# Fitting a nanobody to a molybdopterin synthase sulfur carrier subunit

The molybdopterin synthase sulfur carrier subunit from Gemmatimonadota poses a problem of mixed chemistry. The site considered here sets exposed aromatic and aliphatic side chains among charged groups and open backbone. A binder must cover the greasy surface without stranding polar groups that would otherwise pair with water.

Target sequence: MGGRSICISPKLPYTPRLADPSPTITKFQCNVSISVNTVFFALYRDLVGESTLAVDLPVGATVADLVEELRGRGAPFDSLPTDPAVAVNQTYAMLDERLGTGDEVAFIPPVAGG

Starting nanobody (VHH): QVQLQESGGGLVQPGGSLRLSCAASGSIEGFDFLGWYRQDPGKGRELVALISDDGRGFYAGSVKGRFTISRDNAKNTVYLEMSSLKPEDTAVYYCNAEQERGASGSLNFWGQGTQVTVSS

The two are predicted to dock like this:
């Protein structure tokens, strides 16, 4: 069934001590990032100055996490609303929808008067 | 001023297909979005499908894979191809043309609606 990625993180500084357990390469499930493609339409395109932008996010990130990542970059992205209308792969999505690598996330201004 | 006229609604059986048309009285190329909305009695109007000025369509989850929005700029017409229709798709369908005006909000033009009834 679906695979899990397991990788070796960069090793932590090693400092053995007397009566210390043996040094261990810490093996843990690393967080891989995902890369999504954002697309901006109409007022959002004008506001951010770009029609498309690739964004890296942690695995498990949602639409809300993407919005906060963009807004956290400061101007001009911090003018995006906290709850914009978005479509993931051309289907309207809620803020709690999870994203994956290669997803296209379109930022669409409020329609029908908001 | 743009006037929008919907056509193509009617009565169909579940699983059937319809094609809605929305003819505009003028050029549709000046709008940021064109779209189809629907409304059940006693409920608010909900977005069904939207098409951007670059021709990219966007859909409500409830119609994904069953409906296709398209536009013909030469005929100033927007279409909604509906397939695999369900009783839940029964509604009045409205065409909308929208031009964003920044902080002033947006300009919206609506058609009068066309009834789609999927027998229940």
């Amino acid at each position: 069934m679906g695979g899990r990625s397991i990788c070796i993180s960069p090793k932590l500084p090693y400092t053995p001590r007397l009566a210390d357990p043996s040094p261990t390469i810490t093996k843990f499930q690393c967080n891989v990032s995902i890369s999504v493609n954002t697309v901006f339409f109409a007022l959002y395109r004008d506001l951010v100055g770009e029609s498309t932008l690739a964004v890296d996010l942690p695995v498990g990130a949602t639409v809300a996490d993407l919005v906060e990542e963009l807004r956290g970059r400061g101007a001009p992205f911090d003018s995006l609303p906290t709850d914009p209308a978005v479509a993931v792969n051309q289907t309207y999505a809620m803020l709690d929808e999870r994203l994956g690598t290669g997803d296209e996330v379109a930022f669409i201004p409020p329609v029908a008067g908001g | 001023q743009v006037q929008l006229q919907e056509s193509g609604g009617g009565l169909v059986q579940p699983g059937g297909s319809l094609r809605l048309s929305c003819a505009a009285s003028g050029s549709i190329e000046g709008f940021d979005f064109l779209g189809w909305y629907r409304q059940d009695p006693g409920k608010g109007r909900e977005l069904v499908a939207l098409i951007s000025d670059d021709g990219r369509g966007f859909y409500a989850g409830s119609v994904k894979g069953r409906f296709t929005i398209s536009r013909d700029n030469a005929k100033n017409t927007v279409y909604l191809e509906m397939s695999s229709l369900k009783p839940e798709d029964t509604a009045v369908y409205y065409c909308n043309a929208e031009q964003e005006r920044g902080a002033s909000g947006s300009l919206n033009f609506w058609g009068q609606g066309t009834q789609v009834t999927v027998s229940s």

All structures and binding outcomes here are computational predictions, not measurements. Residues are numbered sequentially along each chain, not by an antibody scheme.

In the starting model, binder F33 in CDR1 and F58 in CDR2 both meet target F41 and I108. Binder D53 and R56 form salt bridges with target R45 and E104, respectively, and the backbone of binder Y59 pairs with that of target Q90 and Y92. Framework and CDR3 residues hold the target's tail at V111 and A112.

## E29->S + R56->M + A103->L

Predicted affinity is essentially unchanged. Binder M56 replaces the salt bridge to target E104 with simple packing and still touches target Q90. Binder positions 29 and 103 make no lasting contact before or after. The starting design is retained.

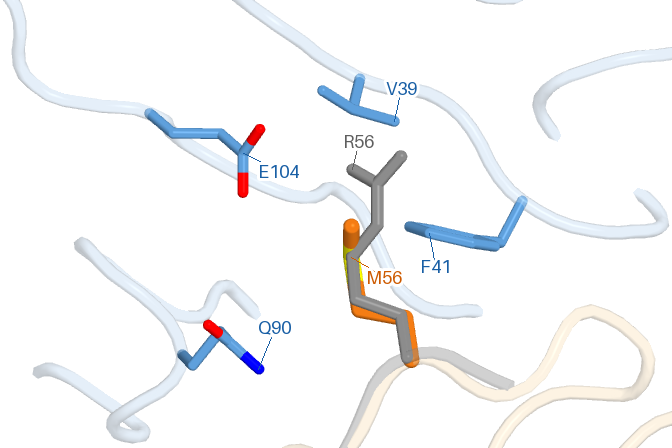
R56->M beside target V39, F41, Q90 and E104, with the old side chain gray, the new one orange and target residues blue. In every panel, a dashed line is a polar contact in that particular model; the discussion ignores those that don't recur across predictions.

## E98->N + G102->S + S104->T

These CDR3 mutations give higher predicted affinity, and the mutant becomes the best design so far. Binder N98 rests against target V111 as the glutamate did, while S102 and T104 stay unengaged. Elsewhere, binder R56 reaches target V39, and binder N108 hydrogen-bonds to the backbone of target A112. Removing a charge beside the nonpolar tail may help, but no mutation is tested alone.

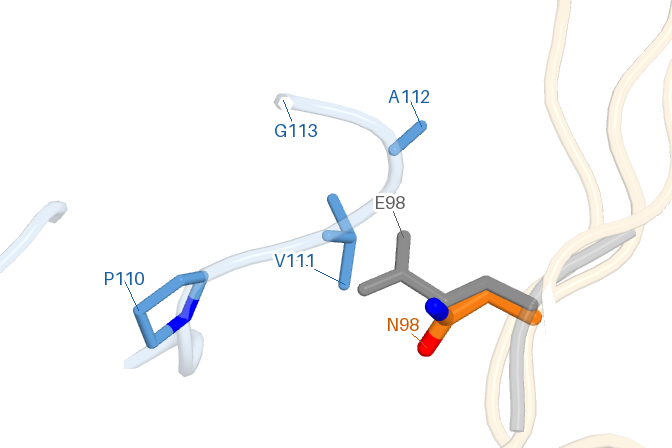
E98->N beside target P110, V111, A112 and G113.

## R56->M + R101->L + N108->H

Predicted affinity is lower, so the mutant is dropped. Binder M56 gives up target V39, F41 and the E104 salt bridge, touching Q90 instead. Binder H108 lies against target V111 and A112 without the former hydrogen bond, and binder L101 finds no partner. The new packing apparently fails to repay these losses.

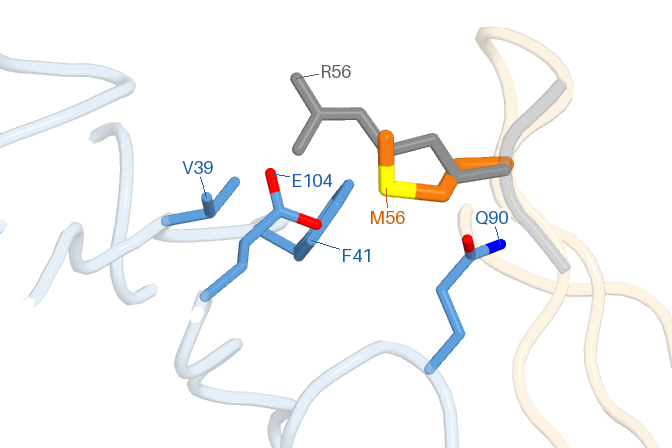
R56->M with target V39, F41, Q90 and E104.

## L50->V + D54->N + N98->P

This mutant has much lower predicted affinity and is set aside. The shorter binder V50 touches target Y92 instead of V111. Binder N54 still only grazes target F41, and binder P98 keeps target V111. Unmutated residues also suffer: binder D53 loses its salt bridge to target R45, and binder F33 loses target P109, suggesting a shift in how the loops sit.

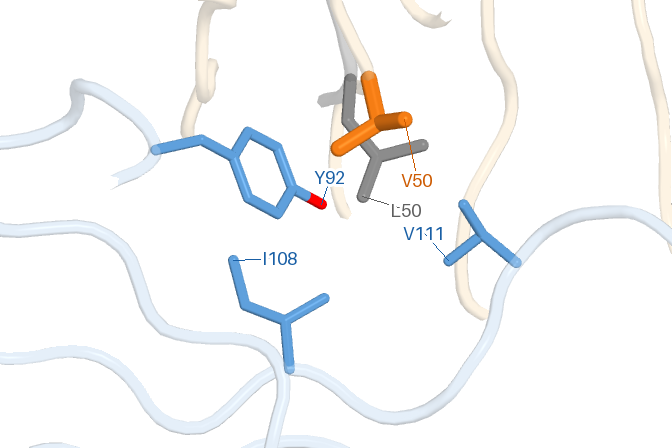
L50->V near target Y92, I108 and V111.

## D54->E + N98->E + R101->L

Predicted affinity is again much lower, and the best design so far stands. Binder E54 gains a salt bridge to target R45, and binder E98 and Y37 hydrogen-bond to the backbone of target A112. However, binder N108 loses its own bond there, and binder R56 loses target V39. Binder L101 remains unengaged. This mixed exchange does not explain so large a fall.

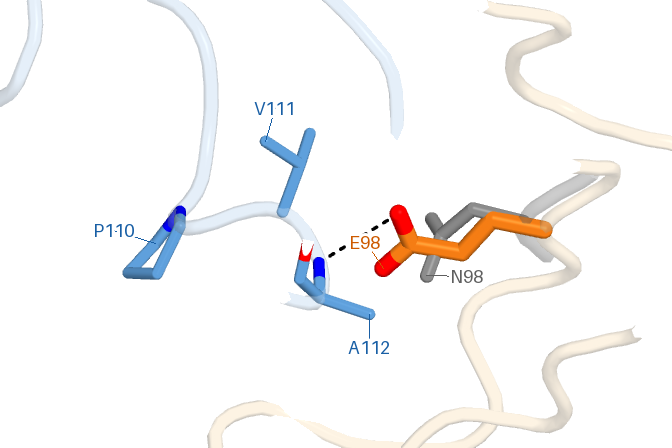
N98->E beside target P110, V111 and A112.

## R56->M + R101->L + A103->L + N108->H

Predicted affinity is higher, and all four mutations are carried forward. Binder L103, in CDR3, covers a hydrophobic patch of target L43, Y44 and P81 that alanine did not reach. Binder M56 keeps target F41, binder L101 brushes target L43, and binder H108 rests on target A112.

The other three mutations lowered predicted affinity as a set, so A103->L makes the difference here, probably by burying that patch. Context matters, however: in the first mutant, with a different surrounding loop, the same leucine made no lasting contact.

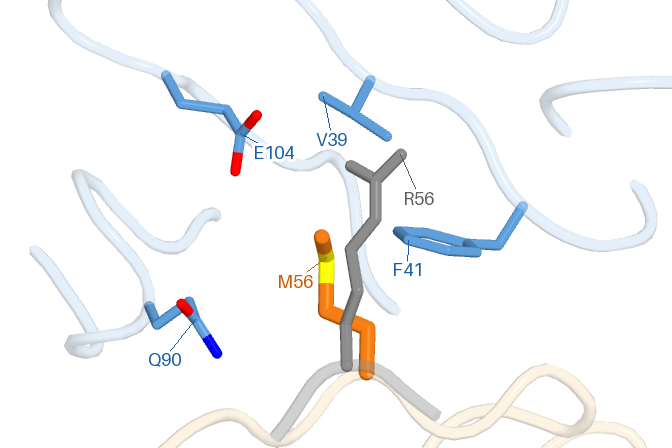
R56->M among target V39, F41, Q90 and E104.

## F33->Y + D54->E + G105->D

With higher predicted affinity, this mutant becomes the best design so far. Binder Y33 keeps target F41 and P109 and adds A42. Binder E54, one methylene longer than aspartate, lies against target F41 and forms a salt bridge with R45, while binder D105 has no stable partner. The extra reach plausibly helps, although D54->E also appeared in a losing combination.

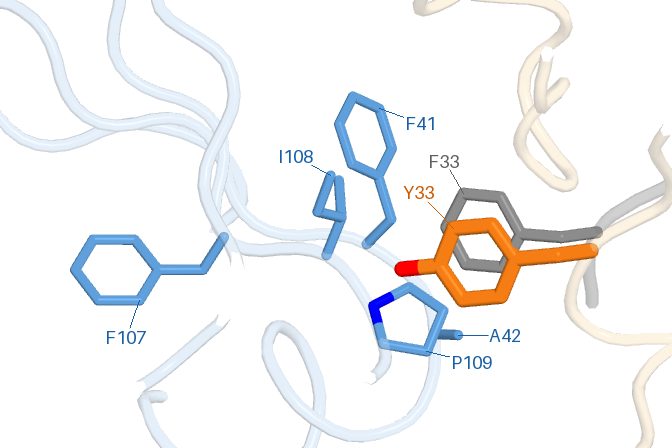
F33->Y with target F41, A42, F107, I108 and P109.

## E54->W + G57->S + E100->M

Much lower predicted affinity rules this mutant out. Binder W54 touches target R45 but cannot pair with its charge. Binder M100 spreads over target L43, Y44 and P109, losing glutamate's hydrogen bond to the L43 backbone. Binder S57 preserves the backbone bond to target Q90. Added nonpolar contact seems a poor substitute for the lost polar pairings.

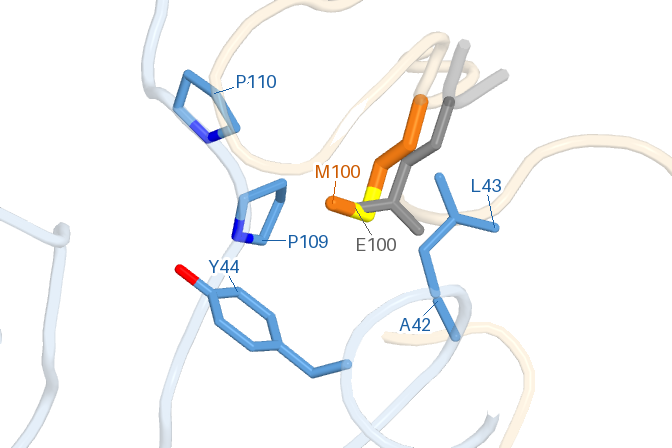
E100->M beside target A42, L43, Y44, P109 and P110.

## Y33->F + D53->S + N98->E

Predicted affinity holds about level, and the mutations are not adopted. Binder F33 loses target A42, binder E98 settles against target P109, and binder S53 abandons the salt bridge to target R45. That bridge may be dispensable while binder E54 pairs with the same arginine.

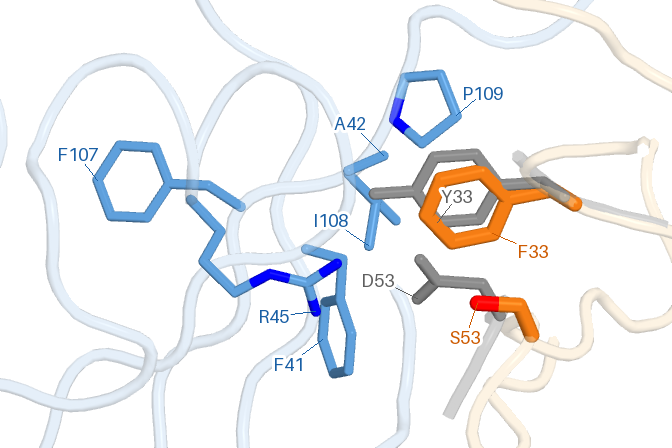
Y33->F and D53->S with target F41, A42, R45, F107, I108 and P109.

## Y33->F + E54->D + E100->Q + T104->D

Here predicted affinity is much lower, and nothing is kept. Binder D54 loses the bridge to target R45, and binder D104 leaves target P81. Binder Q100 hydrogen-bonds to the backbone of target P110 instead of L43. Binder F33 trades target A42 for I108 and V111, which apparently does not compensate.

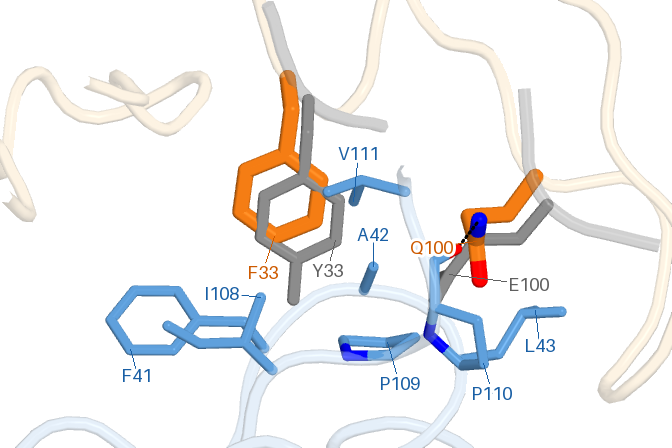
Y33->F and E100->Q with target F41, A42, L43 and I108 through V111.

## Y59->E + N98->S + E100->S + L103->I

Predicted affinity is much lower, and the mutant is discarded. No reliable binding arrangement emerges, so its contacts cannot be described. The mutations alter binder residues that held separate parts of the target: Y59 at the Q90 and Y92 backbone, E100 at the L43 backbone, and L103 on the hydrophobic patch. Their individual effects are unknown.

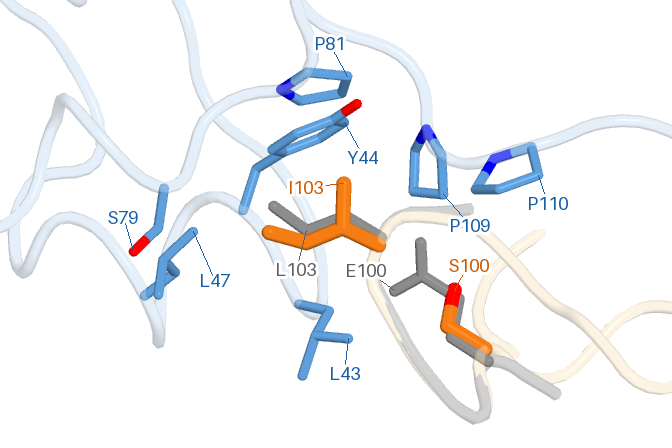
L103->I and E100->S with target L43, Y44, L47, S79, P81, P109 and P110.

## Y33->F + S52->Q + E54->Q + F58->I

Lower predicted affinity leaves the best design so far in place. Binder I58 keeps target A87 and Q90 but loses F41, Y92, A106 and I108, suggesting that a branched chain cannot span what the ring covered. Neutral binder Q54 also loses target R45. Binder F33 and Q52 still touch target F41.

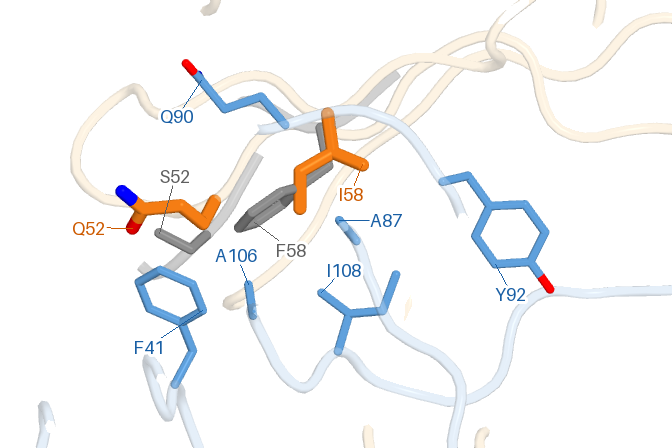
F58->I and S52->Q with target F41, A87, Q90, Y92, A106 and I108.

## Y33->G + S52->W + E100->F

The result is much lower predicted affinity, and the mutant is dropped. Binder G33 loses the tyrosine's contacts, although binder W52 now covers much of that surface. Binder F100 packs broadly around target L43 and P109, but its ring cannot replace the hydrogen bond to the L43 backbone. Binder D53 also loses its bridge to target R45.

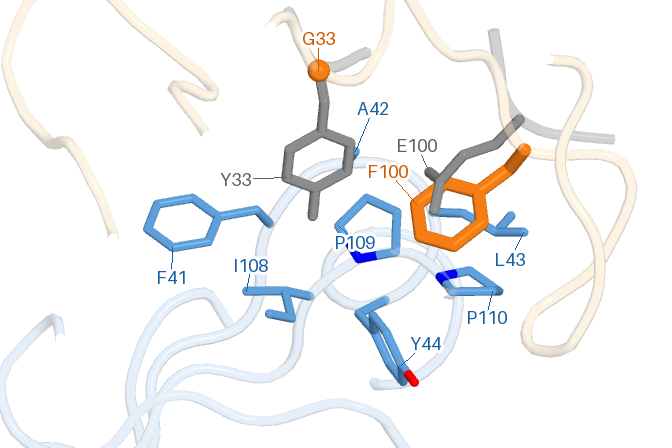
E100->F and Y33->G with target F41 through Y44 and I108 through P110.

## N98->I + E100->W + L103->F

This mutant also has much lower predicted affinity and is not kept. Binder F103 touches the same target residues as leucine, and binder I98 makes no lasting contact. Binder W100 exchanges its hydrogen bond for wider packing, while binder Y33 loses target F41 and A42, perhaps crowded by the indole.

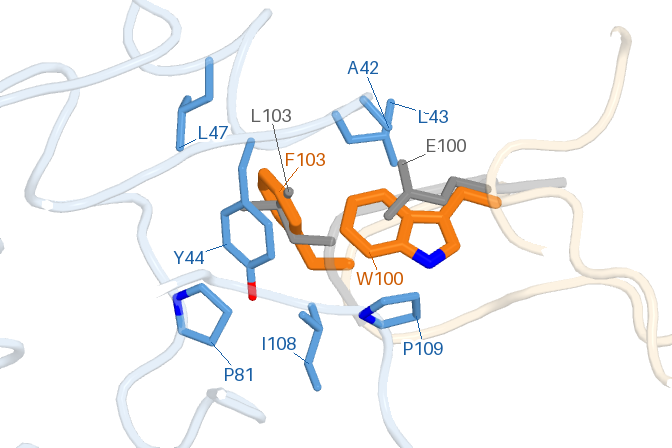
L103->F and E100->W with target A42, L43, Y44, L47, P81, I108 and P109.

## S52->P + Y59->R + L101->F

Predicted affinity is lower, so these mutations are left behind. Binder R59 preserves the backbone pairing with target Q90 and Y92, and binder F101 only skims target L43. Binder P52 still meets target F41, but binder E54 and M56 lose it, and the bridge from E54 to target R45 breaks. Proline may be distorting CDR2.

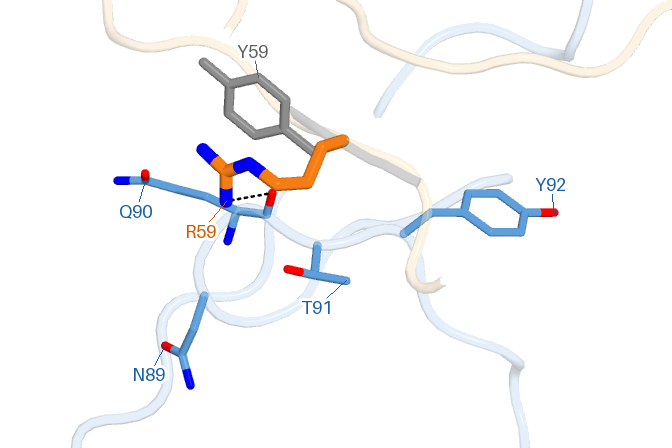
Y59->R beside target N89, Q90, T91 and Y92.

## Y59->E + S102->G + L103->A

Predicted affinity is much lower, and the mutant is rejected. Its placement on the target is too uncertain to assign contacts. Binder A103 presumably cannot cover target L43, Y44, L47 and P81 as leucine did. Yet Y59->E also occurred in the earlier mutant that could not be placed, so it too is suspect.

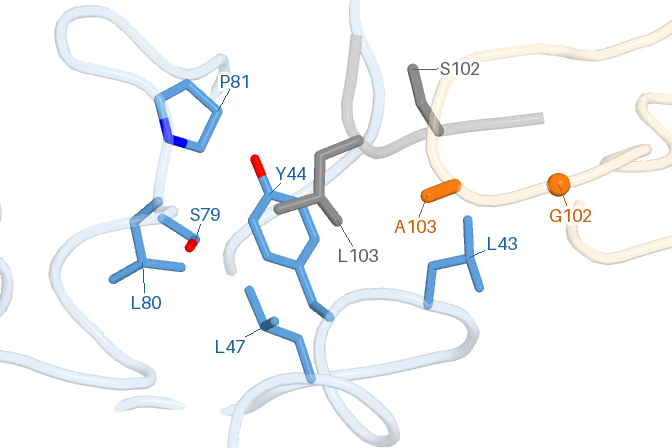
L103->A and S102->G, laid onto the earlier design's pose, with target L43, Y44, L47, S79, L80 and P81.

## E54->D + N98->Y + L101->K

This combination gives much lower predicted affinity and is not adopted. Binder D54 keeps target F41 and the R45 salt bridge here, so aspartate can reach. Binder Y98 rests on target P109, and binder K101 is unengaged. The cause may lie in CDR3, where binder E100 loses its bond to the target L43 backbone and binder T104 leaves target P81.

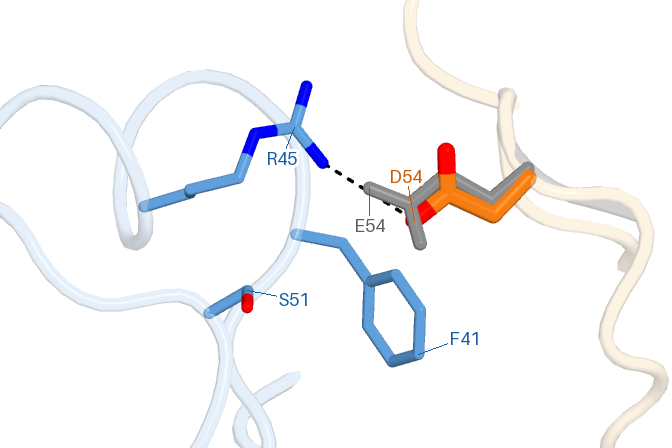
E54->D near target F41, R45 and S51.

## Y33->M + S52->W + E54->L + L103->W

Predicted affinity is much lower, and the best design so far stands. Binder M33 retains only target P109, binder W52 stays on target F41, and binder L54 forfeits the bridge to target R45. Although larger than leucine, binder W103 keeps only target Y44 and L47, suggesting that shape matters more than bulk on this patch.

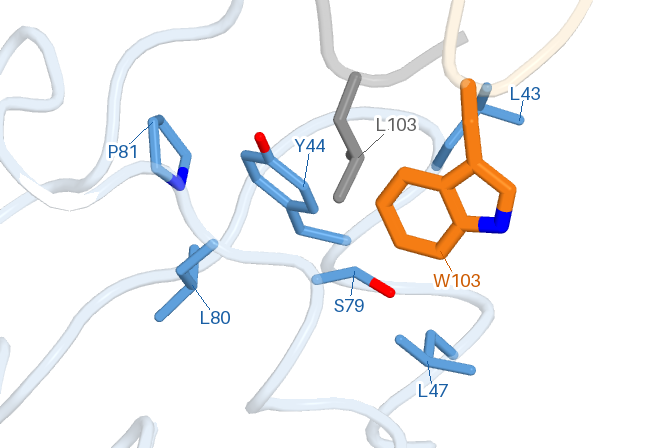
L103->W with target L43, Y44, L47, S79, L80 and P81.

## What the predictions favor

The best design overall comes from the F33->Y + D54->E + G105->D mutant, which also carries E98->N + G102->S + S104->T and R56->M + R101->L + A103->L + N108->H. Its predicted affinity is much higher than that of the starting design, and its interface is modelled with confidence.

Final sequence: QVQLQESGGGLVQPGGSLRLSCAASGSIEGFDYLGWYRQDPGKGRELVALISDEGMGFYAGSVKGRFTISRDNAKNTVYLEMSSLKPEDTAVYYCNANQELSLTDSLHFWGQGTQVTVSS

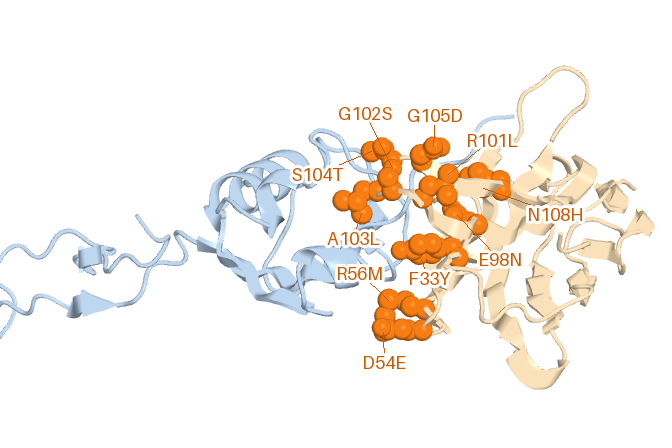
The final complex, with the target pale blue, the binder pale orange and side chains that differ from the start as orange spheres.

The predictions favor fitted hydrophobic contacts bordered by specific polar ones. Aromatic binder residues at 33 and 58 flank target F41, with a small serine at 52. Leucine at binder 103 covers target L43, Y44, L47 and P81, and is the only mutation whose benefit is isolated. Binder Y37, L47, L50, H108 and W110 hold the target's tail.

The favored polar groups are glutamate at binder 54, facing target R45, glutamate at binder 100, bonded to the target L43 backbone, and the backbone of binder Y59, paired with target Q90 and Y92.

Every mutant that replaces binder S52, E54, F58, Y59, E100 or L103 has lower predicted affinity, though always with other mutations present. The predictions particularly disfavor glutamate at binder 59 and bulky hydrophobic replacements for the glutamates at 54 and 100, even where they touch more of the target.